Side-chain substitutions in a nanobody against a RelE/ParE family toxin

The target, a type II toxin-antitoxin system RelE/ParE family toxin from Bacillota: MRYSVSVSDLAYEQYDKFLDYIYHTLLNPQAADSLMQDFDATIGILGMQAESFGYCKSEHLRKQGFHKIHFKRHRYLFVYRVKQDSVIVEGMYHELQDYENAIG

The starting binder, a nanobody (VHH): EVQVVESGGGLVQPGGSLRLSCAASGFTSPGDYISYGWYRQAPGNQHERVAIIKGSDITYYPDSVKGRFTISRDNAKNTGYLQMNSLKSEDTAVYYCAAIDTGGTITYYWGQGTQVTVSS

Backbone model:
Amino acid sequence: MRYSVSVSDLAYEQYDKFLDYIYHTLLNPQAADSLMQDFDATIGILGMQAESFGYCKSEHLRKQGFHKIHFKRHRYLFVYRVKQDSVIVEGMYHELQDYENAIG
Amino acid sequence: EVQVVESGGGLVQPGGSLRLSCAASGFTSPGDYISYGWYRQAPGNQHERVAIIKGSDITYYPDSVKGRFTISRDNAKNTGYLQMNSLKSEDTAVYYCAAIDTGGTITYYWGQGTQVTVSS
Repeated sequence: MRYSVSVSDLAYEQYDKFLDYIYHTLLNPQAADSLMQDFDATIGILGMQAESFGYCKSEHLRKQGFHKIHFKRHRYLFVYRVKQDSVIVEGMYHELQDYENAIG
Repeated sequence: EVQVVESGGGLVQPGGSLRLSCAASGFTSPGDYISYGWYRQAPGNQHERVAIIKGSDITYYPDSVKGRFTISRDNAKNTGYLQMNSLKSEDTAVYYCAAIDTGGTITYYWGQGTQVTVSS
């Protein structure tokens, strides 16, 4: 089972902001490199098995088909939708954010 | 239509070598905007990225394959490569190529996978 995976402009901007914070505010290039690897690995998982992960909890997001997948090594997640053979990563959030109220 | 096709998998003894190829076509972006990644999945294991080469030729490897695997690419042929040396039984998996178009909305395109089996 294989999906093309597109990263929306919003999701990429969120990713870039997280990297910038880790690199330039926390001064932790090792953690930034590790997040980049985890980002790419999570995209790989979506390419193979995007329908294996649960929907968002809120009813209106669930009805619109929003899923979530947590990163393996870092406390981030993607919110994404599946259309036919395509996955669209709609956003990237830290697990502590109120992300289901930010989507939308 | 973007197409990605892997080849070069097979059966090999421990300590052996294989070279995987990833033929990509149908992109509208110039070749230096195309990155290649190799992923693998063994039965009962999660997916693992084993190599990536960016359009800038910067490469990354996890510790499990570093020093044994080498990713490369040929932009004129729109092809990525993975040279796998000193193969171990734990390298047995289906290997998938991703061709990654960074020339607009970042989009990952996958091949069908090629089986690599390392067994005595």

The site combines a target strand, S4 to V7, with helical residues D9 and Y12 and a helical face running from M36 to M48. The nanobody's CDR3 pairs with the strand, backbone to backbone, while its framework residues Y39, H47, R49, Y96 and W110 lie against the helical face. All structures and outcomes here are computed rather than measured, so real binding may differ.

Numbering is sequential along each chain, not an antibody scheme, and residues belong to the binder unless assigned to the target. Each variant is made from, and compared with, the best design so far, called the template.

1. Y60R/I106P. Y60 in CDR2 grazes target M36, while I106 in CDR3 pairs its backbone with target V7 and rests against target Y12. The variant comes out behind in the prediction, with no reliable binding arrangement. Proline lacks an amide hydrogen and restricts the backbone, so it may disrupt strand pairing, though R60 could also contribute.

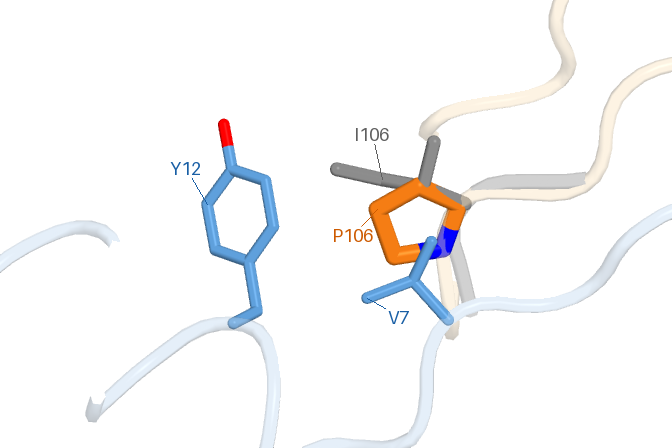
I106P near target V7 and Y12, with the old side chain in gray, the new one in orange and target residues in blue. Only one of the repeated predictions is pictured each time, with dashes for its possible hydrogen bonds; some don't hold up in repeat predictions, and the text doesn't count them.

2. I106M/Y108L. Both positions pair with the target strand, and Y108 also hydrogen bonds to target D40 and lies against target I43. Predicted binding is reduced, and the nanobody cannot be placed with confidence. Leucine keeps hydrophobic character but gives up tyrosine's ring and hydroxyl, a plausible cost that cannot be separated here from that of M106.

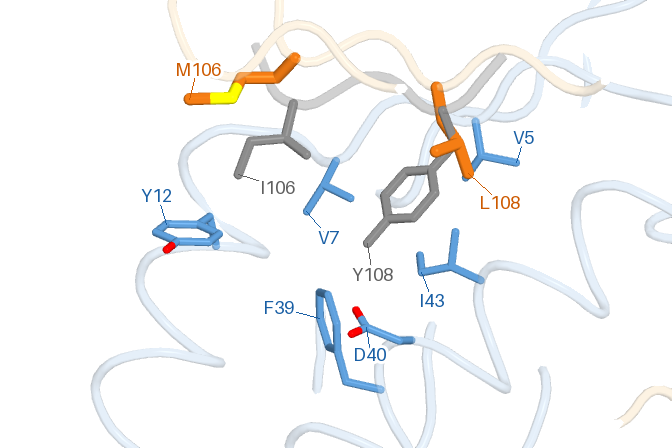
Y108L and I106M overlaid on the template's pose, with target V5, V7, Y12, D40 and I43.

3. K54V/I106E. K54 in CDR2 has no steady partner in this template, and I106 leans on target Y12. The calculation disfavors the pair and gives no dependable complex. A carboxylate may sit poorly beside the target's V7 and Y12, although removing the lysine could matter too.

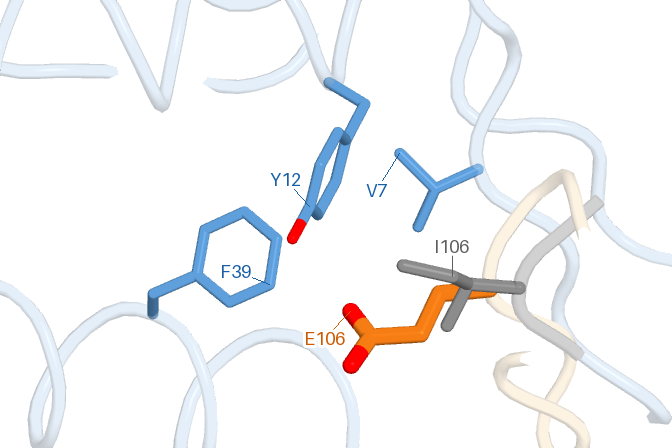
I106E with target V7, Y12 and F39.

4. Y60I/T107V. Y60 lightly touches target M36, and T107 in CDR3 both contacts and hydrogen bonds to target S6. This variant falls behind in the prediction, leaving its placement uncertain. Valine has nearly threonine's shape but no hydroxyl, which makes the lost hydrogen bond a suspect alongside the change at position 60.

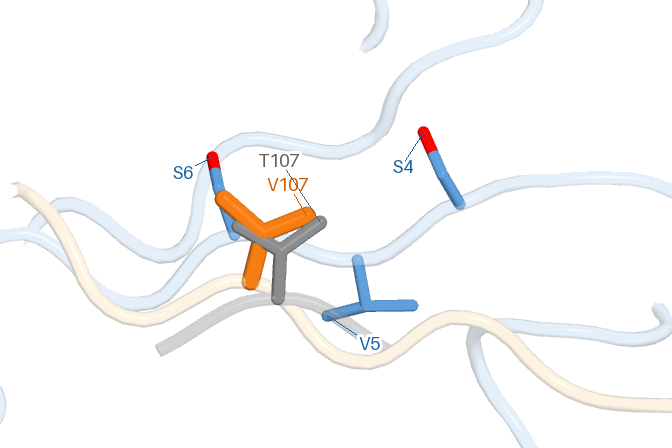
T107V beside target S4, V5 and S6.

5. D32E/I106T. D32 in CDR1 makes no lasting contact, whereas I106 meets target V7 and Y12. Predicted binding is essentially unchanged, and the template stays. T106 keeps the backbone bond but loses the packing against target Y12, and several framework contacts shift or disappear. Threonine is branched like isoleucine and suits a strand, which may be enough here.

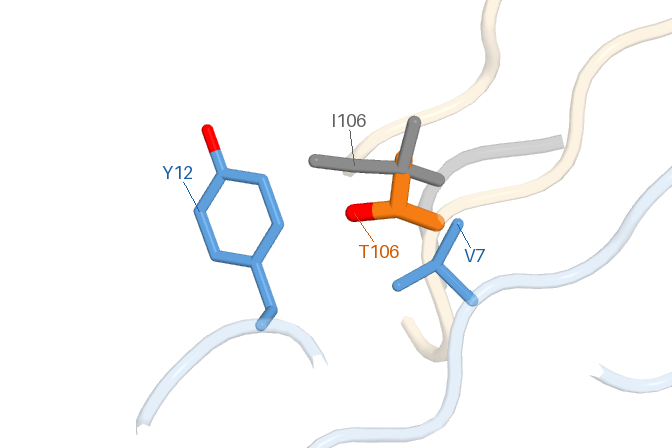
I106T with target V7 and Y12.

6. T105I/I106T. T105 in CDR3 skims target S6, V7 and D9, next to I106 and its contact with target Y12. The prediction comes out about level, so neither substitution is kept. I105 remains at the fringe of the site, and T106 again preserves the backbone bond to target V7. The contact with target Y12 appears dispensable in this template.

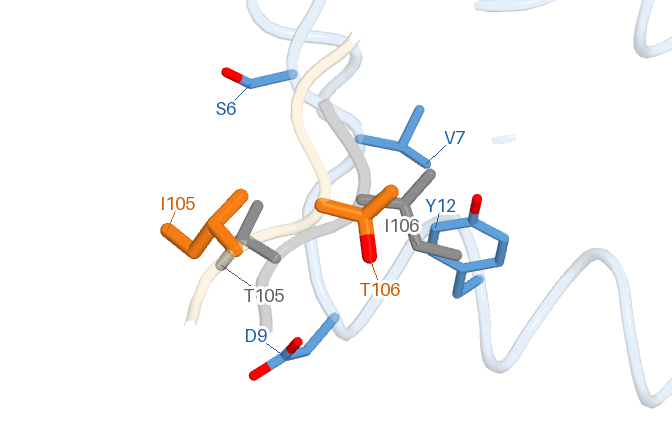
I106T and T105I with target S6, V7, D9 and Y12.

7. T107L/Y108L. The old side chains hydrogen bond to target S6 and D40, respectively. The double leucine is disfavored by the calculation, and no convincing pose emerges. Leucine's side chain can form neither bond, suggesting that hydrophobic bulk alone does not suit this partly polar stretch.

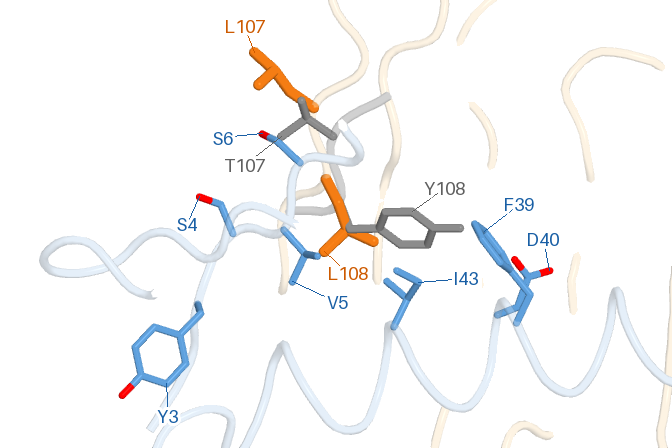
Y108L and T107L overlaid on the template's pose, with target V5, S6, D40 and I43.

8. Y108A/Y109L. Y108 reaches target D40 and I43, while its CDR3 neighbor Y109 lies against target S4. Predicted binding drops, and the modelled complex is too uncertain to read. Alanine cannot span the gap from strand to helix, but with two rings removed together, neither substitution can take all the blame.

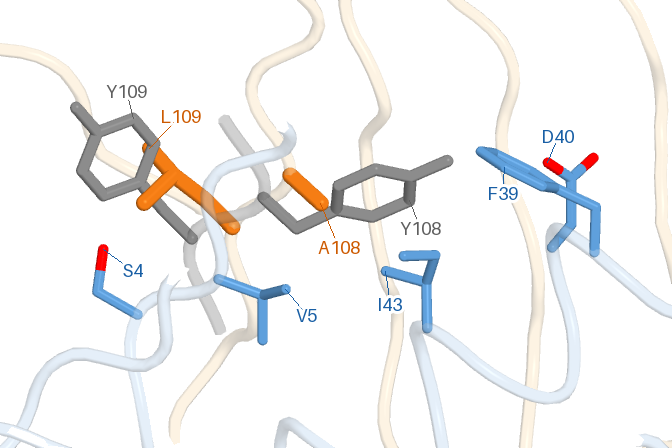
Y108A and Y109L with target S4, V5, D40 and I43.

9. T59I/Y60S. In CDR2, T59 has no steady target contact and Y60 only brushes target M36. The variant comes out far ahead in the prediction and becomes the template. I59 still has no partner, S60 lightly touches target D33 and Q37, and framework Y39 gains packing against target D40. A smaller residue at 60 may let the target helix settle closer, but these modest contacts hardly explain so large a gain, and I59 may share the credit.

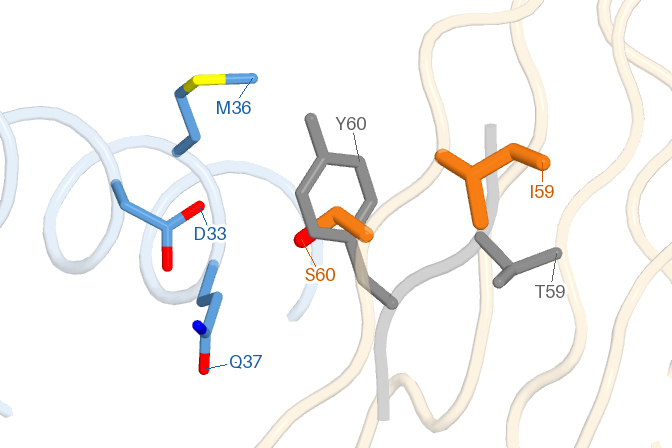
Y60S and T59I with target D33, M36 and Q37.

10. Y108L/Y109Q. In the new template, Y108 pairs with target V5 and contacts target I43, and Y109 covers target S4. Predicted binding is sharply reduced, with no trustworthy pose. The broad tyrosine rings probably offer packing that leucine and glutamine together cannot match, even with the new CDR2.

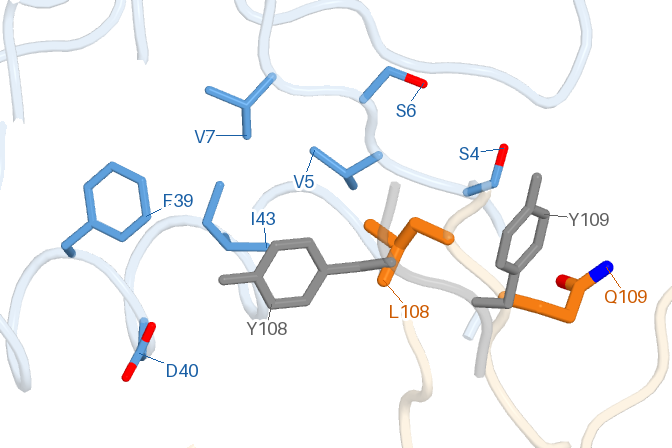
Y108L and Y109Q overlaid on the template's pose, with target S4, V5, D40 and I43.

11. T107Y/Y109S. T107 hydrogen bonds to target S6, and Y109 sits against target S4. The calculation strongly disfavors this variant and settles on no clear arrangement. Because side chains alternate along a strand, these two share a face. Moving the bulk along that face may crowd target S6 while uncovering target S4.

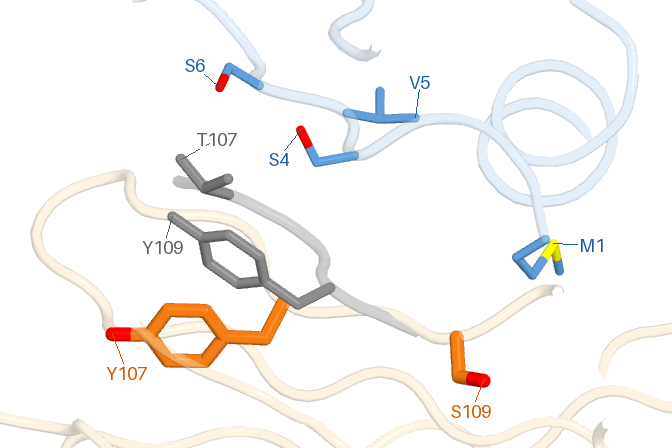
T107Y and Y109S overlaid on the template's pose, with target S4, V5 and S6.

12. S56N/T102Q. Neither S56 in CDR2 nor T102 in CDR3 touches the target consistently. Predicted binding is improved, and both substitutions pass into the template. The new residues make no steady contact either, so the interface offers no direct explanation. An effect on loop shape is possible.

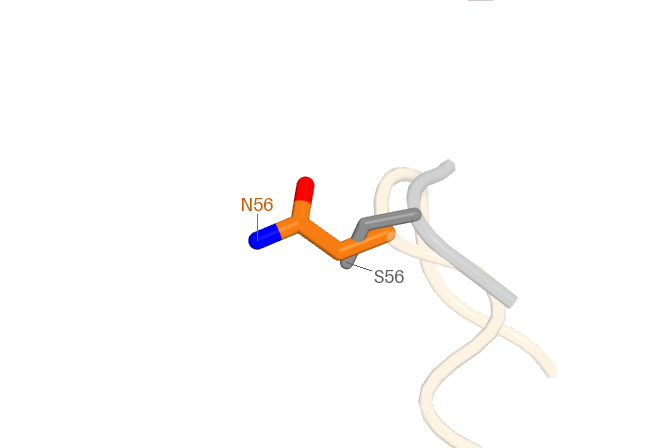
S56N, with no target residue close enough to be drawn.

13. I106H/Y108V. These positions pair with target V7 and V5, and their side chains meet target Y12, D40 and I43. The variant lands far behind in the prediction, without a well-defined complex. Valine is comfortable in a strand but probably too short to replace tyrosine against the target helix, and histidine may add a cost of its own.

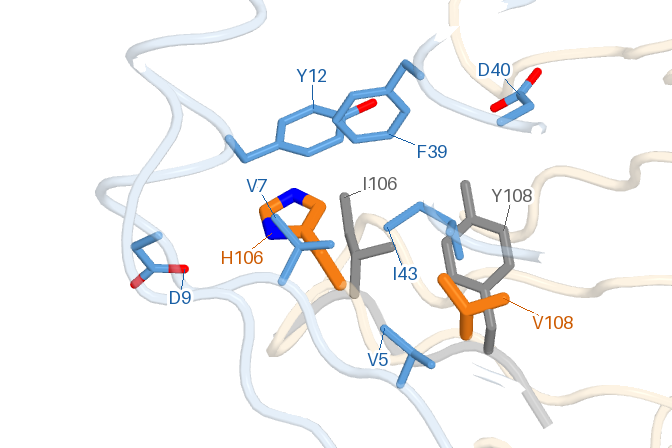
I106H and Y108V with target V5, V7, Y12, D40 and I43.

14. Y108S. The tyrosine pairs its backbone with target V5, hydrogen bonds to target D40 and presses on target I43. This single substitution greatly reduces predicted binding and leaves no reliable pose. Here the loss belongs to position 108 alone. Serine retains a hydroxyl, so the likely need is for the ring, which supplies packing surface and carries that hydroxyl out to target D40.

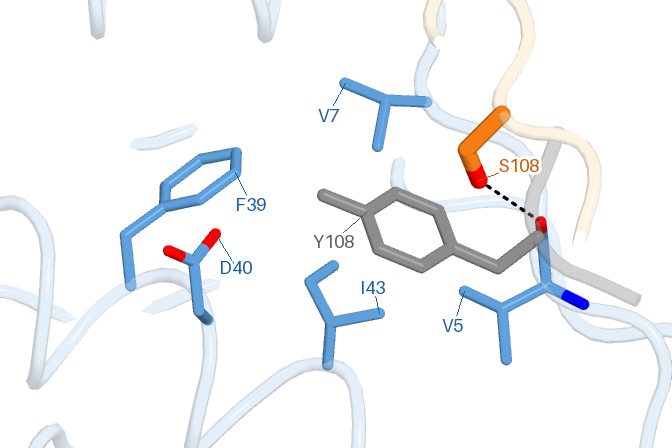
Y108S with target V5, V7, F39, D40 and I43.

15. T105H/Y108M. T105 has only glancing contact with target S6, V7 and D9, while Y108 bridges the target's strand and helix. The pair is heavily disfavored by the calculation, and its placement is unresolved. Methionine is long and hydrophobic but flexible and without a hydroxyl, so the result fits a need for tyrosine, although H105 may also hurt.

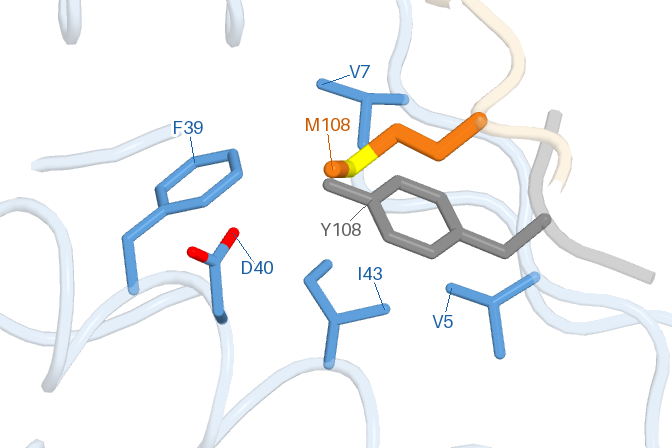
Y108M with target V5, V7, F39, D40 and I43.

16. N56D. N56 in CDR2 has no regular partner on the target. Aspartate is favored by the calculation and joins the template. D56 makes no steady contact itself, but framework H47 now meets target G44, and R49 meets target A41. The substitution adds negative charge with little change in shape, so it may act indirectly, through electrostatics or the positioning of CDR2.

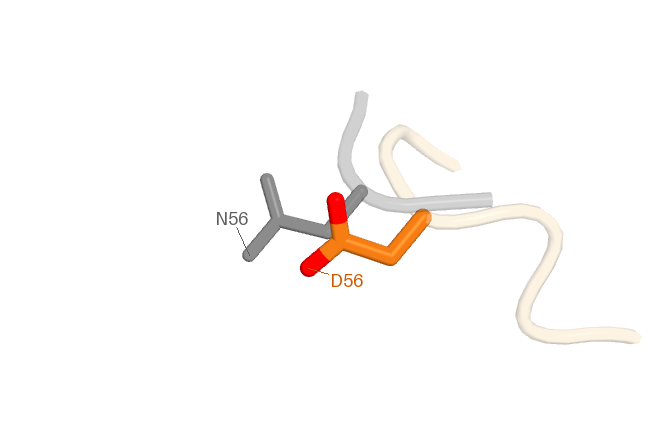
N56D, with no target residue near enough to show.

17. K54Y/I106R. In this template K54 forms a salt bridge with target D40, and I106 still meets target V7 and Y12. The prediction puts the variant far behind. Y54 hydrogen bonds to target D40, while R106 keeps both old contacts and adds a salt bridge to target D9. Losing the charge pair at target D40 may outweigh the new one, or arginine may suit the strand less well. An added contact need not mean a better design.

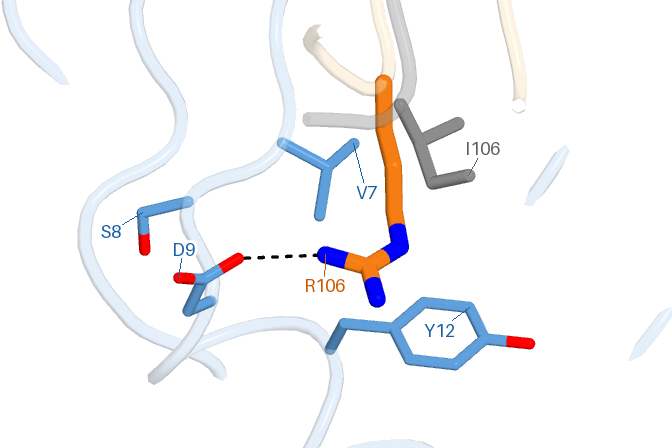
I106R with target V7, S8, D9 and Y12.

18. T105Y. The threonine sits at the edge of the site, just reaching target S6, V7 and D9. Predicted binding is reduced. Y105 lies against target D9, so there is no obvious lost contact to blame. One possibility is that the ring shields this carboxylate from water without offering it a polar partner.

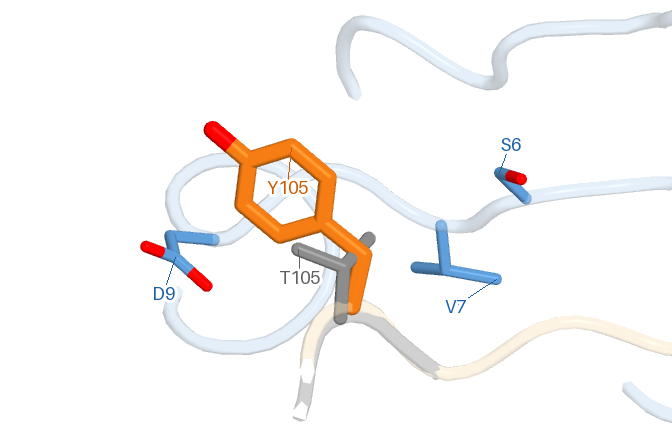
T105Y with target S6, V7 and D9.

19. I58L/T107S. I58 in CDR2 grazes target M36, and T107 hydrogen bonds to and rests on target S6. Predicted binding is about the same, and the template is retained. L58 makes fuller contact with target M36, while S107 keeps the hydrogen bond but loses the packing. The hydroxyl may be what counts at 107, though a gain and a loss could also be cancelling.

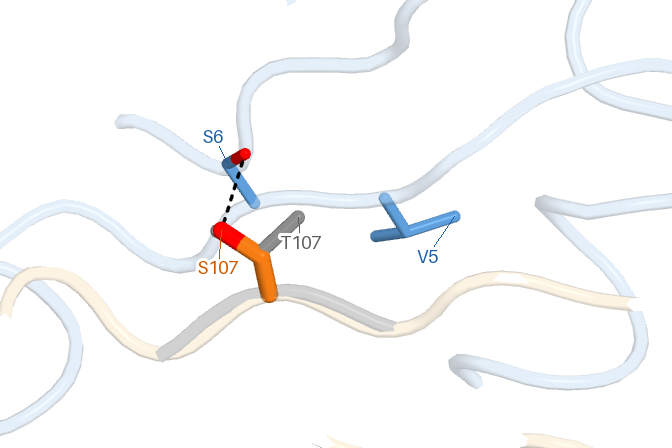
T107S beside target V5 and S6.

The best design overall is variant 16, which carries S56D/T59I/Y60S/T102Q relative to the start. It comes out far ahead of the starting nanobody in the prediction, with a confidently modelled interface.

Its sequence: EVQVVESGGGLVQPGGSLRLSCAASGFTSPGDYISYGWYRQAPGNQHERVAIIKGDDIISYPDSVKGRFTISRDNAKNTGYLQMNSLKSEDTAVYYCAAIDQGGTITYYWGQGTQVTVSS

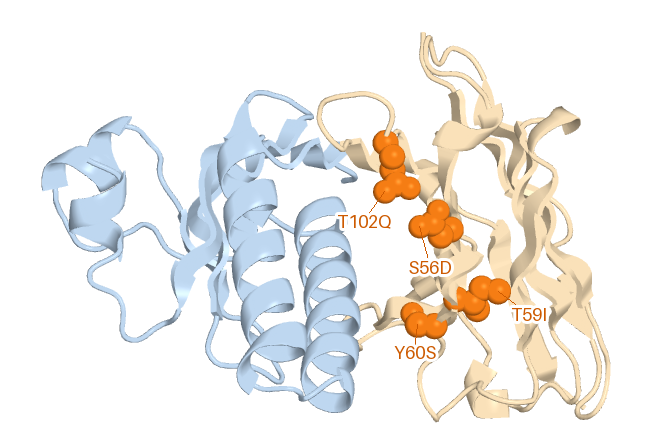
The final complex, with the target in pale blue, the binder in pale orange and side chains that differ from the start as orange spheres.

Against this target, the predictions favor a CDR3 that pairs with the target strand through the backbones of positions 106 and 108. The clearest side-chain preference is tyrosine at 108, reaching target D40 and I43. Every variant that replaces it falls behind, including the single change to serine. Paired substitutions suggest a strand-friendly isoleucine or threonine at 106 and a small hydroxyl residue at 107, facing target S6. Y109 is best retained against target S4, though it is never changed alone.

On the helical face, the modelled interface centers on target D40, which is surrounded by the binder's Y39, R49, I52, K54 and Y108, with K54 supplying a salt bridge. Framework H47, Y96 and W110 lay their rings over the target's I43 to M48 stretch, though no variant tests them. The calculation also favors a small serine at 60 together with I59, aspartate at 56, and possibly Q102, which enters only as part of a pair. Of these four, only S60 touches the target.

The predictions argue against removing the ring at 108 or adding one at 105. Less certainly, they disfavor proline, methionine, histidine or a charged residue at 106, hydrophobic or bulky residues at 107, and loss of the positive charge at 54. The favored designs keep the strand-pairing core intact and differ in the loop residues around it.